# A nanobody against a bacterial glutathione S-transferase domain

The target is a protein from Alphaproteobacteria that contains a glutathione S-transferase C-terminal domain, and the sequence used here may cover just that domain. Its binding site is a largely hydrophobic helical surface, edged by charged residues and by loops from both ends of the chain.

Target sequence: KYRRQDWYPTEAPEEAAVVQWLMVAESEIARGPNDARLHDKFGYQIDVAGARAKAGRILEVLEQHLSTRDWLEVGRPTIADIACFPYVALSHEGGVSLEPYRAVRGWVDRIKALPDFTPMPAI

Starting nanobody: QVQLQESGGGLVQPGGSLRLSCAASGRTDNILIVSWFRQAPGKEREFVAVALWRRGTPFYADSVQGRFTVSRDDAKNTVYLQMNSLKPEDTAVYYCAIRVLLSFPNLRKYWGQGTQVTVSS

Predicted structure:
């Protein structure tokens, strides 16, 4: 069982690291895997080849980061993980497979295994 | 349900300042993240700033670092973007967006309708 405070950082260095991942979620992940998904699933007019290339780049960054960590920062689930999670977990809907990214897949599975996880469509 | 209202845009000369507001109404207790974006004509939407809704130091895009500042008025459920030393390249429609935790891990994004900022000599 999670309380809302478990998602929030409690110290200034932790907060800074978490907020940087929020930037990644709102920029690189949104413009990569999420844009590709908007094109393929919802028909948005997007440069999908560009979005898939961006998706590959950010997924490789995530793969390397998560290869030595269970969570994005602070050694526990935080708002950084849930901000990044939906678009990464759904990247296959934009033609970007997670098959090459073992650490990312492990991270997705760890989030799905958390208490109170509510299934989302295609996840 | 939450709704956003942006305001504060307008026409300003280079070097000038504007303050944008993003006021949230409805159910605001589940808002976790606020961000600012901008979109110039013919360009992709560009990240400007992101912060936790209630506290902490924001993170800024390099292009605005040192010139733009996010601040908050918790009593009004409002976040501000103070834009100083404005340049013609800052001309864009500015949007605020929030992420609202509906049920773990569903962090739904809501957008404001946008406010025009025009910086012209």
């Amino acid at each position: 069982k999670y309380r809302r405070q478990d998602w929030y950082p409690t110290e200034a260095p932790e907060e800074a690291a978490v907020v940087q991942w929020l930037m990644v979620a709102e920029s690189e992940i949104a413009r990569g895997p999420n844009d590709a998904r908007l094109h393929d699933k919802f028909g948005y007019q997007i440069d999908v080849a560009g979005a898939r290339a961006k998706a590959g780049r950010i997924l490789e960054v995530l793969e390397q980061h998560l290869s030595t960590r269970d969570w994005l920062e602070v050694g526990r689930p935080t708002i950084a993980d849930i901000a990044c999670f939906p678009y990464v977990a759904l990247s296959h809907e934009g033609g970007v497979s997670l098959e090459p990214y073992r650490a990312v897949r492990g991270w997705v599975d760890r989030i799905k295994a958390l208490p109170d996880f509510t299934p989302m469509p295609a996840i | 349900q939450v709704q956003l209202q942006e305001s504060g845009g307008g026409l300003v000369q280079p070097g000038g300042s504007l303050r944008l507001s993003c006021a949230a109404s409805g159910r605001t207790d589940n808002i976790l993240i606020v961000s600012w974006f901008r979109q110039a004509p013919g360009k992709e939407r560009e990240f400007v700033a992101v912060a936790l809704w209630r506290r902490g130091t924001p993170f800024y895009a390099d292009s605005v670092q040192g010139r733009f500042t996010v601040s908050r008025d918790d009593a009004k459920n409002t976040v501000y973007l103070q834009m100083n030393s404005l340049k013609p390249e800052d001309t864009a429609v500015y949007y605020c967006a929030i992420r609202v935790l509906l049920s773990f891990p569903n962090l739904r994004k809501y957008w404001g309708q946008g406010t025009q900022v025009t910086v012209s000599s």

Residues are numbered sequentially along each chain, without an antibody numbering scheme. Every structure and binding change described here is a computed prediction, not a laboratory measurement.

At the outset, the binder's CDR1 loop rests on target Tyr8, Leu22 and Ile79. CDR2 and the nearby framework cover the target helix running from Glu15 to Glu26. CDR3 reaches a hydrophobic patch that includes target Trp7, Ile82, Phe85 and Phe117. Each mutant is made from, and compared with, the best design so far, called the reference.

## CDR3 and the hydrophobic patch

The first mutant, L107Y in CDR3, scores below the reference. Binder Leu107 packs against the helical target residues Ile82 and Ala83, whereas tyrosine finds no stable contact. The pose shifts, and the binder's Leu32 and Pro105 lose their contacts with target Tyr8 and Met120, respectively. The larger ring probably fits this spot less well than a branched aliphatic chain.

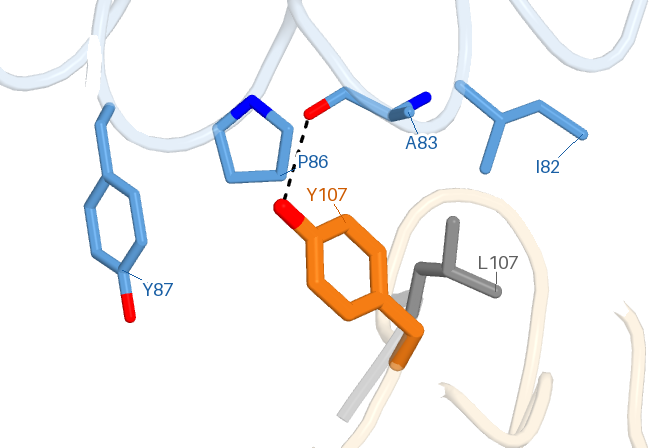
L107Y beside target Ile82, Ala83, Pro86 and Tyr87, with the old side chain gray, the new one orange and target residues blue. Here and below, any dashes link polar atoms that lie close in one sampled model; the discussion ignores those that don't recur across predictions.

Combining R55Y in CDR2 with P105N in CDR3 is predicted to impair binding severely. In the reference, binder Arg55 packs on target Tyr8, hydrogen-bonds to the Pro9 backbone and forms a salt bridge with Glu15. Binder Pro105 lies against target Phe85, Phe117 and Met120. The mutant yields no reliable pose. It both removes a paired charge and puts a polar amide at a nonpolar site, and either could be responsible.

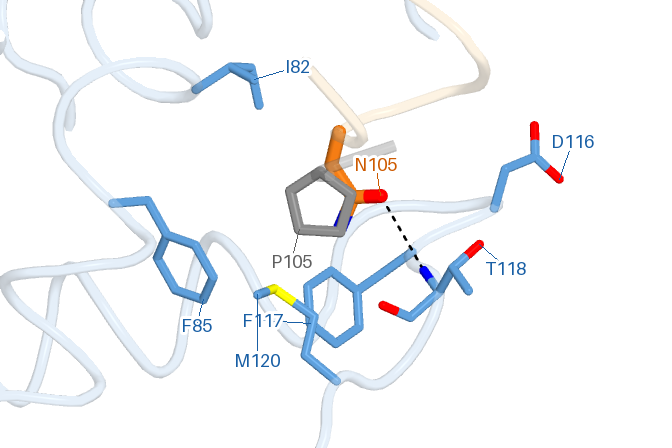
P105N with target Ile82, Phe85, Phe117 and Met120.

The CDR3 pair F104Y and P105G also ranks far lower. Binder Phe104 normally sits among target Trp7, Ile82, Ile111, Leu114 and Phe117, while its backbone hydrogen-bonds to Thr118. Here again the model cannot place the binder with confidence. A hydroxyl may be costly to bury, and glycine may loosen the loop, but these effects cannot be separated.

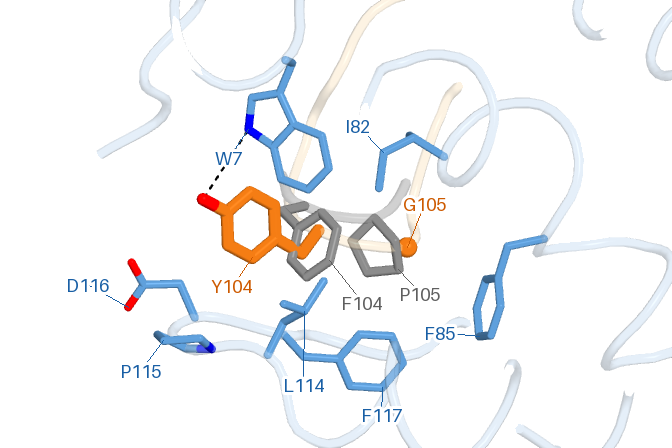
F104Y and P105G near target Trp7, Ile82, Phe85, Leu114 and Phe117.

## Around target Glu15 and Thr118

G56S, in CDR2, scores above the reference. Like the glycine before it, the serine only grazes target Glu15, and the gains appear in neighboring binder residues. Thr57 acquires a hydrogen bond to Glu15, Arg55 now packs against that glutamate, and Leu52 reaches target Leu22. Serine may favor a loop shape that presents these residues better. The edit is kept in the new reference.

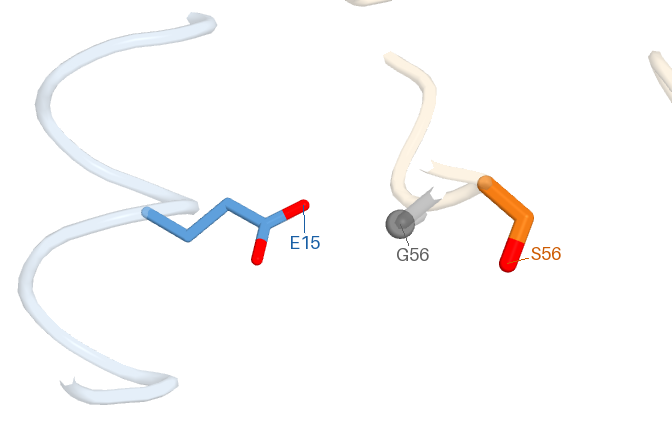
G56S next to target Glu15.

A mutant carrying T57G in CDR2 and F104Y in CDR3 ranks lower. Glycine gives up the hydrogen bond and packing that binder Thr57 makes with target Glu15. The nanobody adopts a different pose, in which its Tyr104 leaves the hydrophobic patch for target Met23, Ser27 and Glu28, hydrogen-bonding to the last. Both mutants with Tyr104 thus lose the original pose, although neither tests it alone.

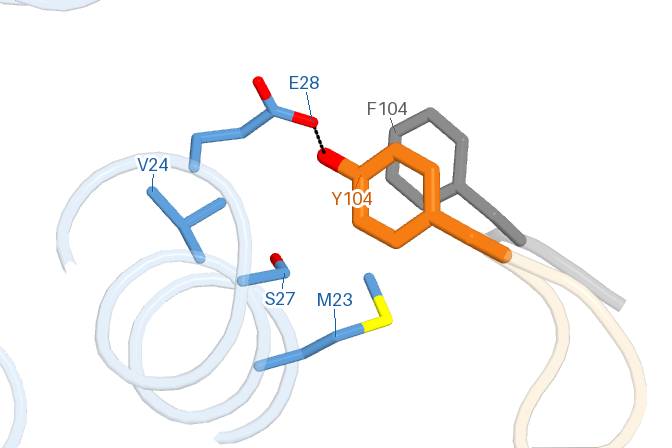
F104Y with target Met23, Val24, Ser27 and Glu28, the old binder laid onto the new pose.

Together, D29Y in CDR1 and S103Y in CDR3 are predicted to impair binding. Binder Asp29 and Ser103 merely brush target Arg4 and Thr118, respectively. Tyr103 now packs on Thr118, while Tyr29 makes no lasting contact. Removing a negative charge near an arginine could matter, but the contacts do not clearly explain the decline.

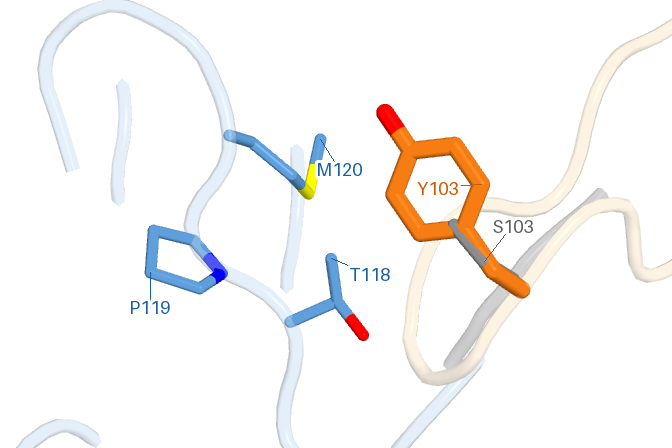
S103Y beside target Thr118, Pro119 and Met120.

## The CDR3 proline and the CDR2 arginines

P105A scores below the reference. Alanine in this CDR3 position keeps the contact with target Phe117 but trades Phe85 and Met120 for Trp7 and Ile82. Next door, binder Phe104 loses its packing on target Ile82 and Ile111. Because proline restricts the backbone, this suggests that it helps seat its neighbor as well as supplying nonpolar surface.

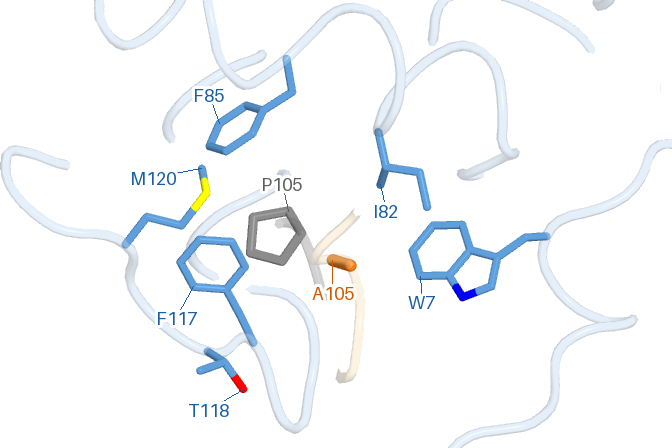
P105A among target Trp7, Ile82, Phe85, Phe117 and Met120.

The CDR2 edit R54P ranks lower. Binder Arg54 has no consistent partner, whereas proline packs on target Tyr8 and the backbone of binder Trp53 gains a hydrogen bond to the same residue. However, binder Arg55 stops packing on target Glu15, and binder Arg99 moves its packing from target Glu26 to Ala83. Proline may constrain this loop unfavorably, outweighing the added contacts.

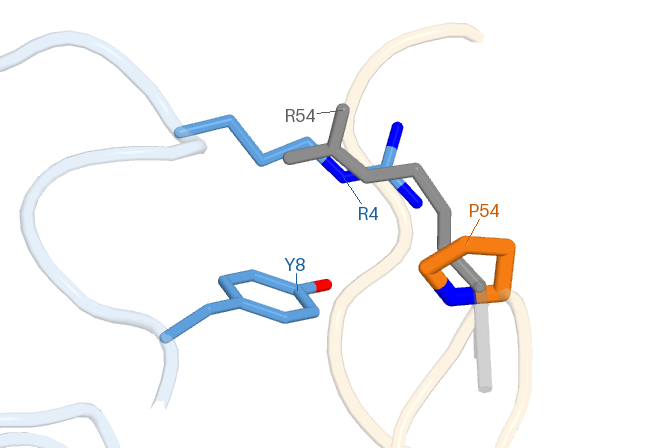
R54P near target Arg4 and Tyr8.

Histidine in place of the CDR3 proline, P105H, is predicted to impair binding. It packs on target Phe117 and Thr118 and hydrogen-bonds to the Thr118 backbone, but abandons Phe85 and Met120. CDR1 gains contacts with target Arg4 and Tyr8, while binder Leu52 loses target Ile79 and binder Phe104 loses target Ile82. The new hydrogen bonds apparently do not make up for the lost nonpolar fit.

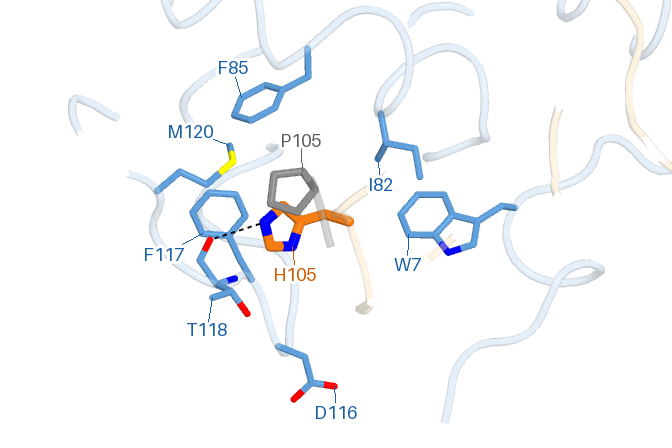
P105H with target Phe85, Phe117, Thr118 and Met120.

P105R scores far below the reference. No trustworthy pose emerges, so there are no new contacts to examine. A long, charged side chain is plausibly hard to accommodate where the proline meets target Phe85, Phe117 and Met120. Small, polar and charged replacements all fall short here, consistent with a need for proline's compact, rigid ring.

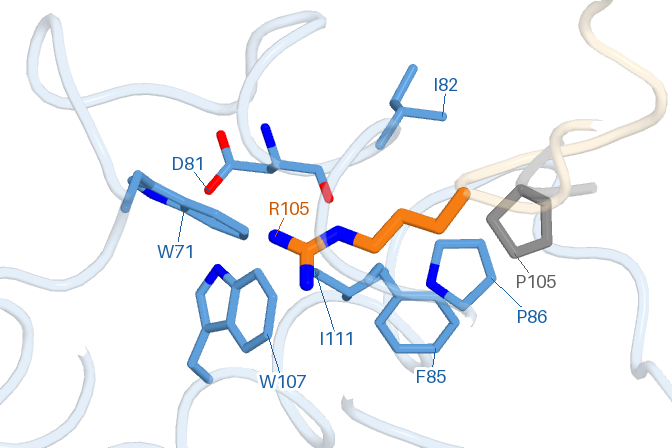
P105R near target Ile82, Phe85, Pro86 and Ile111, the mutant laid onto the earlier design's pose.

Back in CDR2, R55I ranks lower. Isoleucine only skims target Glu15, forfeiting the arginine's salt bridge, its hydrogen bond to the target Pro9 backbone and its packing on Tyr8. The backbone of binder Ser56 picks up a hydrogen bond to Glu15, but binder Thr57 loses its hold there. This site seems to favor arginine's combination of reach, charge and hydrogen-bond donors.

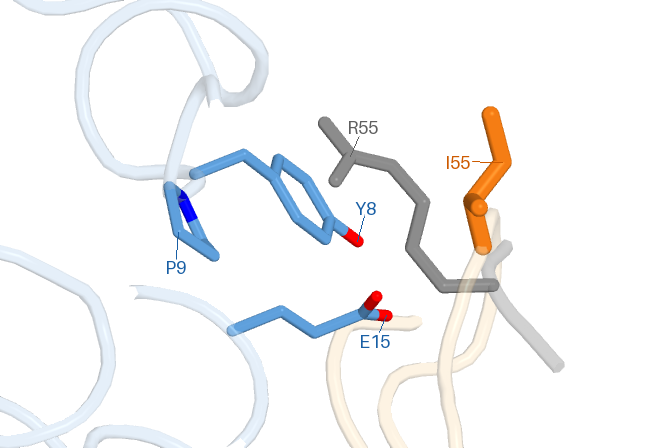
R55I beside target Tyr8, Pro9 and Glu15.

## Along the target helices

Pairing I33K in CDR1 with P58N in CDR2 is predicted to impair binding greatly. Binder Ile33 packs on target Leu22 and Ile79, while binder Pro58 has only marginal contact with target Val19. The mutant has no dependable pose. Burying a lysine between aliphatic side chains is a plausible cause, though the loss of the proline may also contribute.

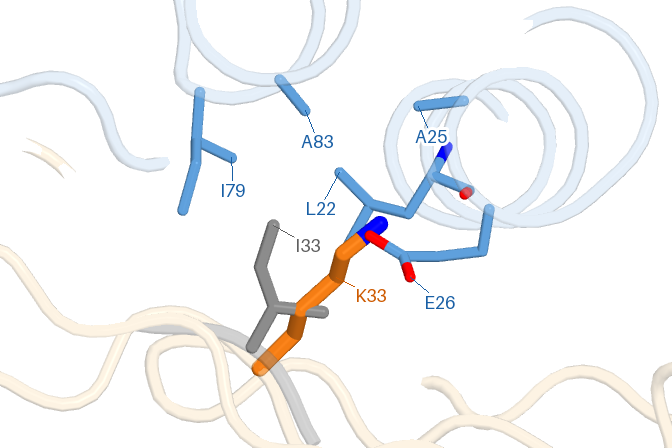
I33K with target Leu22, Glu26, Ile79 and Ala83, the mutant laid onto the earlier design's pose.

V50Y in CDR2 with F104G in CDR3 scores below the reference. Binder Tyr50 keeps the valine's contact with target Leu22 but exchanges Met23 for Glu26. Gly104 has no side chain to fill the hydrophobic patch and only brushes target Tyr2, Pro115 and Asp116. The pose shifts, bringing CDR1 onto target Arg4 while binder Pro105 loses target Phe85. Crowding at one site and a cavity at the other could each play a part.

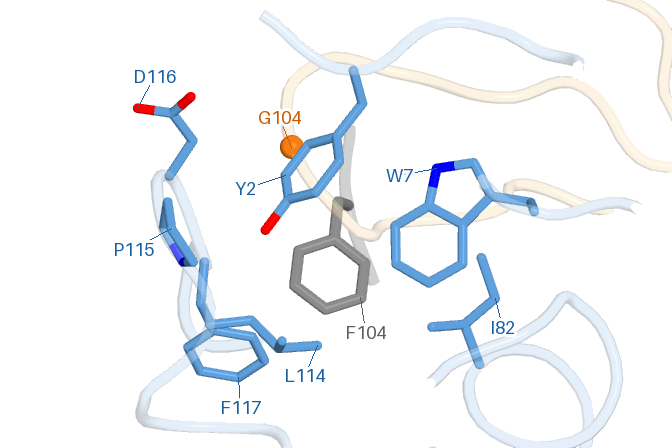
F104G with target Tyr2, Trp7, Ile82, Leu114, Pro115, Asp116 and Phe117.

The CDR3 edit L107N ranks far lower. The binder takes a different pose, with asparagine away from the leucine's partners, target Ile82 and Ala83, and only lightly touching Val19 and Met23. Asparagine is close to leucine in size but polar. Taken with the tyrosine mutant, it suggests that both shape and hydrophobicity matter here.

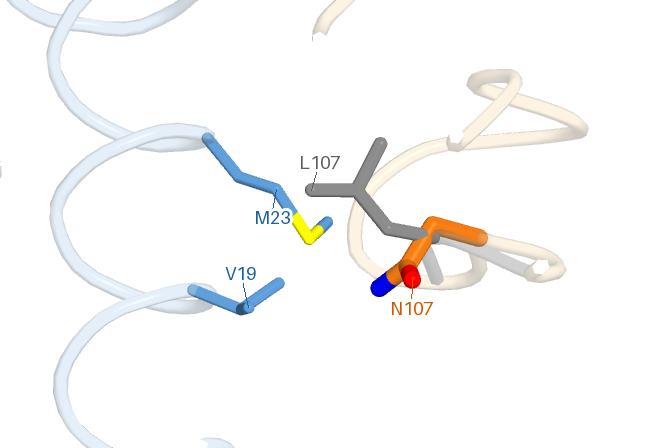
L107N near target Val19 and Met23, the old binder laid onto the new pose.

In CDR2, T57W scores far below the reference. Tryptophan packs on target Ala12 and Glu15 but lacks the threonine's hydrogen bond to Glu15, and binder Arg99 no longer packs on target Glu26. These modest contact changes do not account for so large a drop, although the bulky ring may be awkward at the start of the helix.

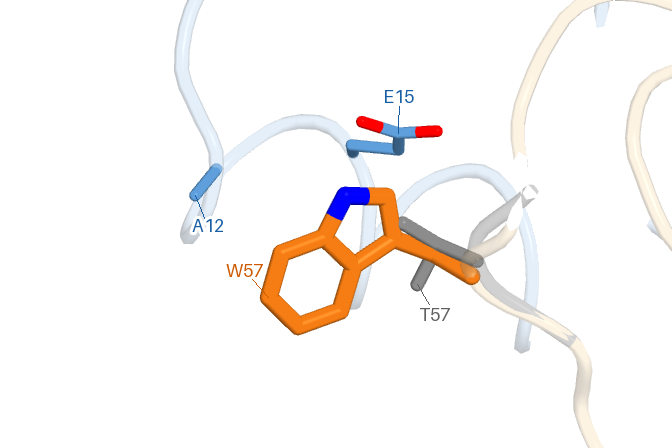
T57W beside target Ala12 and Glu15.

## The target's N-terminal segment

F104L, in CDR3, is predicted to improve binding. Leucine retains the packing on target Trp7, Ile82, Leu114, Asp116 and Phe117, along with the backbone hydrogen bond to Thr118. It loses Ile111 but adds packing and a backbone hydrogen bond to target Tyr2. In CDR1, the backbones of Thr28 and Ile31 gain hydrogen bonds to target Arg4, and binder Leu32 packs against it.

Some binder contacts lapse, including the Thr57 hydrogen bond to target Glu15 and the Arg99 packing on target Glu26, so neither appears essential. The smaller, still nonpolar leucine may let the target's N-terminal segment settle against the binder. This mutant becomes the reference.

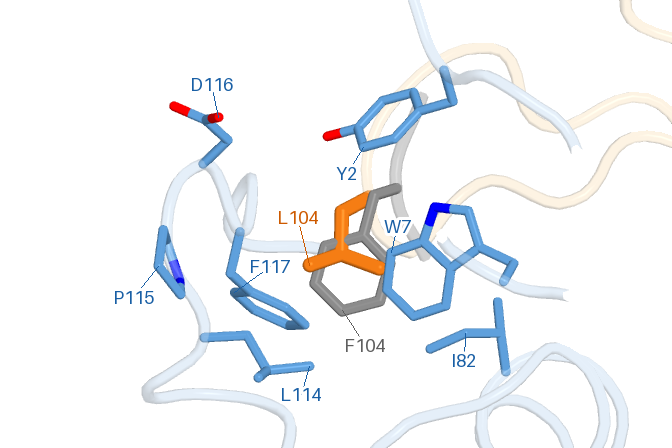
F104L among target Tyr2, Trp7, Ile82, Leu114, Asp116 and Phe117.

With D29W in CDR1 and P58I in CDR2, the mutant ranks about level with the reference. Binder Trp29 hydrogen-bonds to target Arg4 through its backbone, which needs no particular side chain, and Ile58 grazes target Val19 as the proline did. Binder Thr57 regains its hydrogen bond to target Glu15 and packs on Val19, while binder Leu52 loses Glu15. These exchanges bring no net gain, and neither edit is kept.

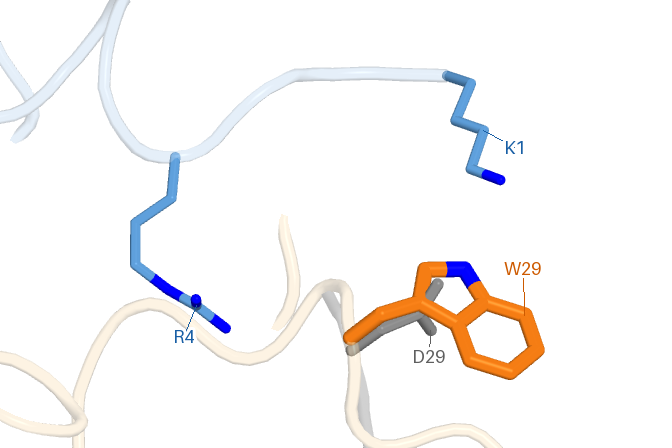
D29W near target Lys1 and Arg4.

The combination of L32F in CDR1 and L101F in CDR3 scores above the reference. Binder Phe32 preserves the leucine's contacts with target Arg4, Tyr8 and Ile79 and extends to Tyr2, Arg3 and Trp7. Binder Phe101 keeps target Tyr2 and Trp7 and adds Ile82. Broad, flat rings plausibly suit this aromatic-rich surface, though the benefit cannot be assigned to either edit alone. Both are carried forward.

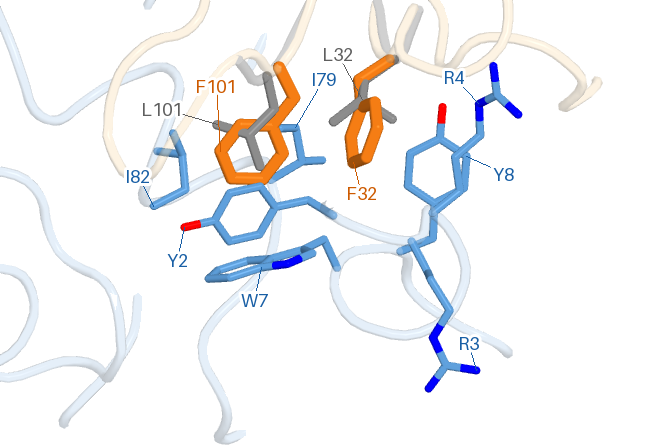
L32F and L101F with target Tyr2, Arg3, Arg4, Trp7, Tyr8, Ile79 and Ile82.

## What the target wants from a binder

The best design carries L32F, G56S, L101F and F104L. It ranks far higher than the starting nanobody, and its interface is predicted with confidence.

Final nanobody: QVQLQESGGGLVQPGGSLRLSCAASGRTDNIFIVSWFRQAPGKEREFVAVALWRRSTPFYADSVQGRFTVSRDDAKNTVYLQMNSLKPEDTAVYYCAIRVFLSLPNLRKYWGQGTQVTVSS

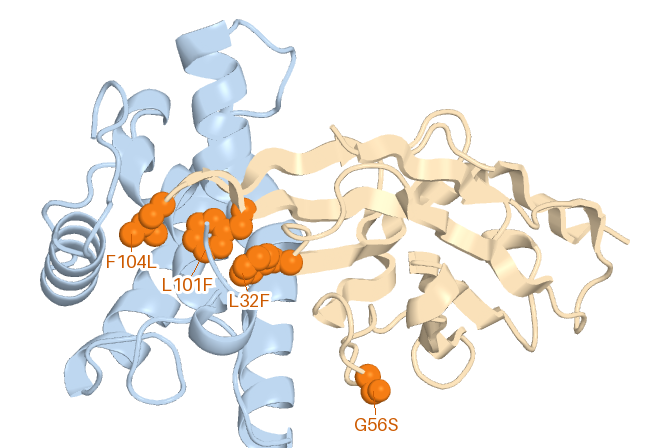
The final complex, with the target pale blue, the binder pale orange and the side chains that differ from the start as orange spheres.

The predictions favor a close nonpolar fit in CDR3: leucine at 104 among target Trp7, Ile82, Leu114 and Phe117, proline at 105 against Phe85 and Met120, and leucine at 107 on Ile82 and Ala83. Phenylalanines at binder positions 32 and 101, tested as a pair, suit the surface around target Tyr2 and Trp7, while the CDR1 backbone engages Arg4 and Tyr8.

Near target Glu15, the favored CDR2 residues are Arg55, Ser56 and Thr57. Binder Ile33, Phe47, Val50, Leu52 and Phe59 cover the helical face around target Val19, Leu22 and Met23. Salt bridges from binder Arg99 and Lys109 to target Glu26, and from binder Glu44 to target Arg31, persist in the final design, although no edit tests them.

The predictions argue against replacing binder Pro105 or Arg55, and against a polar or bulky residue at 107, tryptophan at 57 or proline at 54. Lysine at 33 and tyrosine or glycine at 104 are also suspect, on the weaker evidence of paired edits. On this target, added contacts tend to be favored when the existing hydrophobic packing and the Glu15 salt bridge stay in place.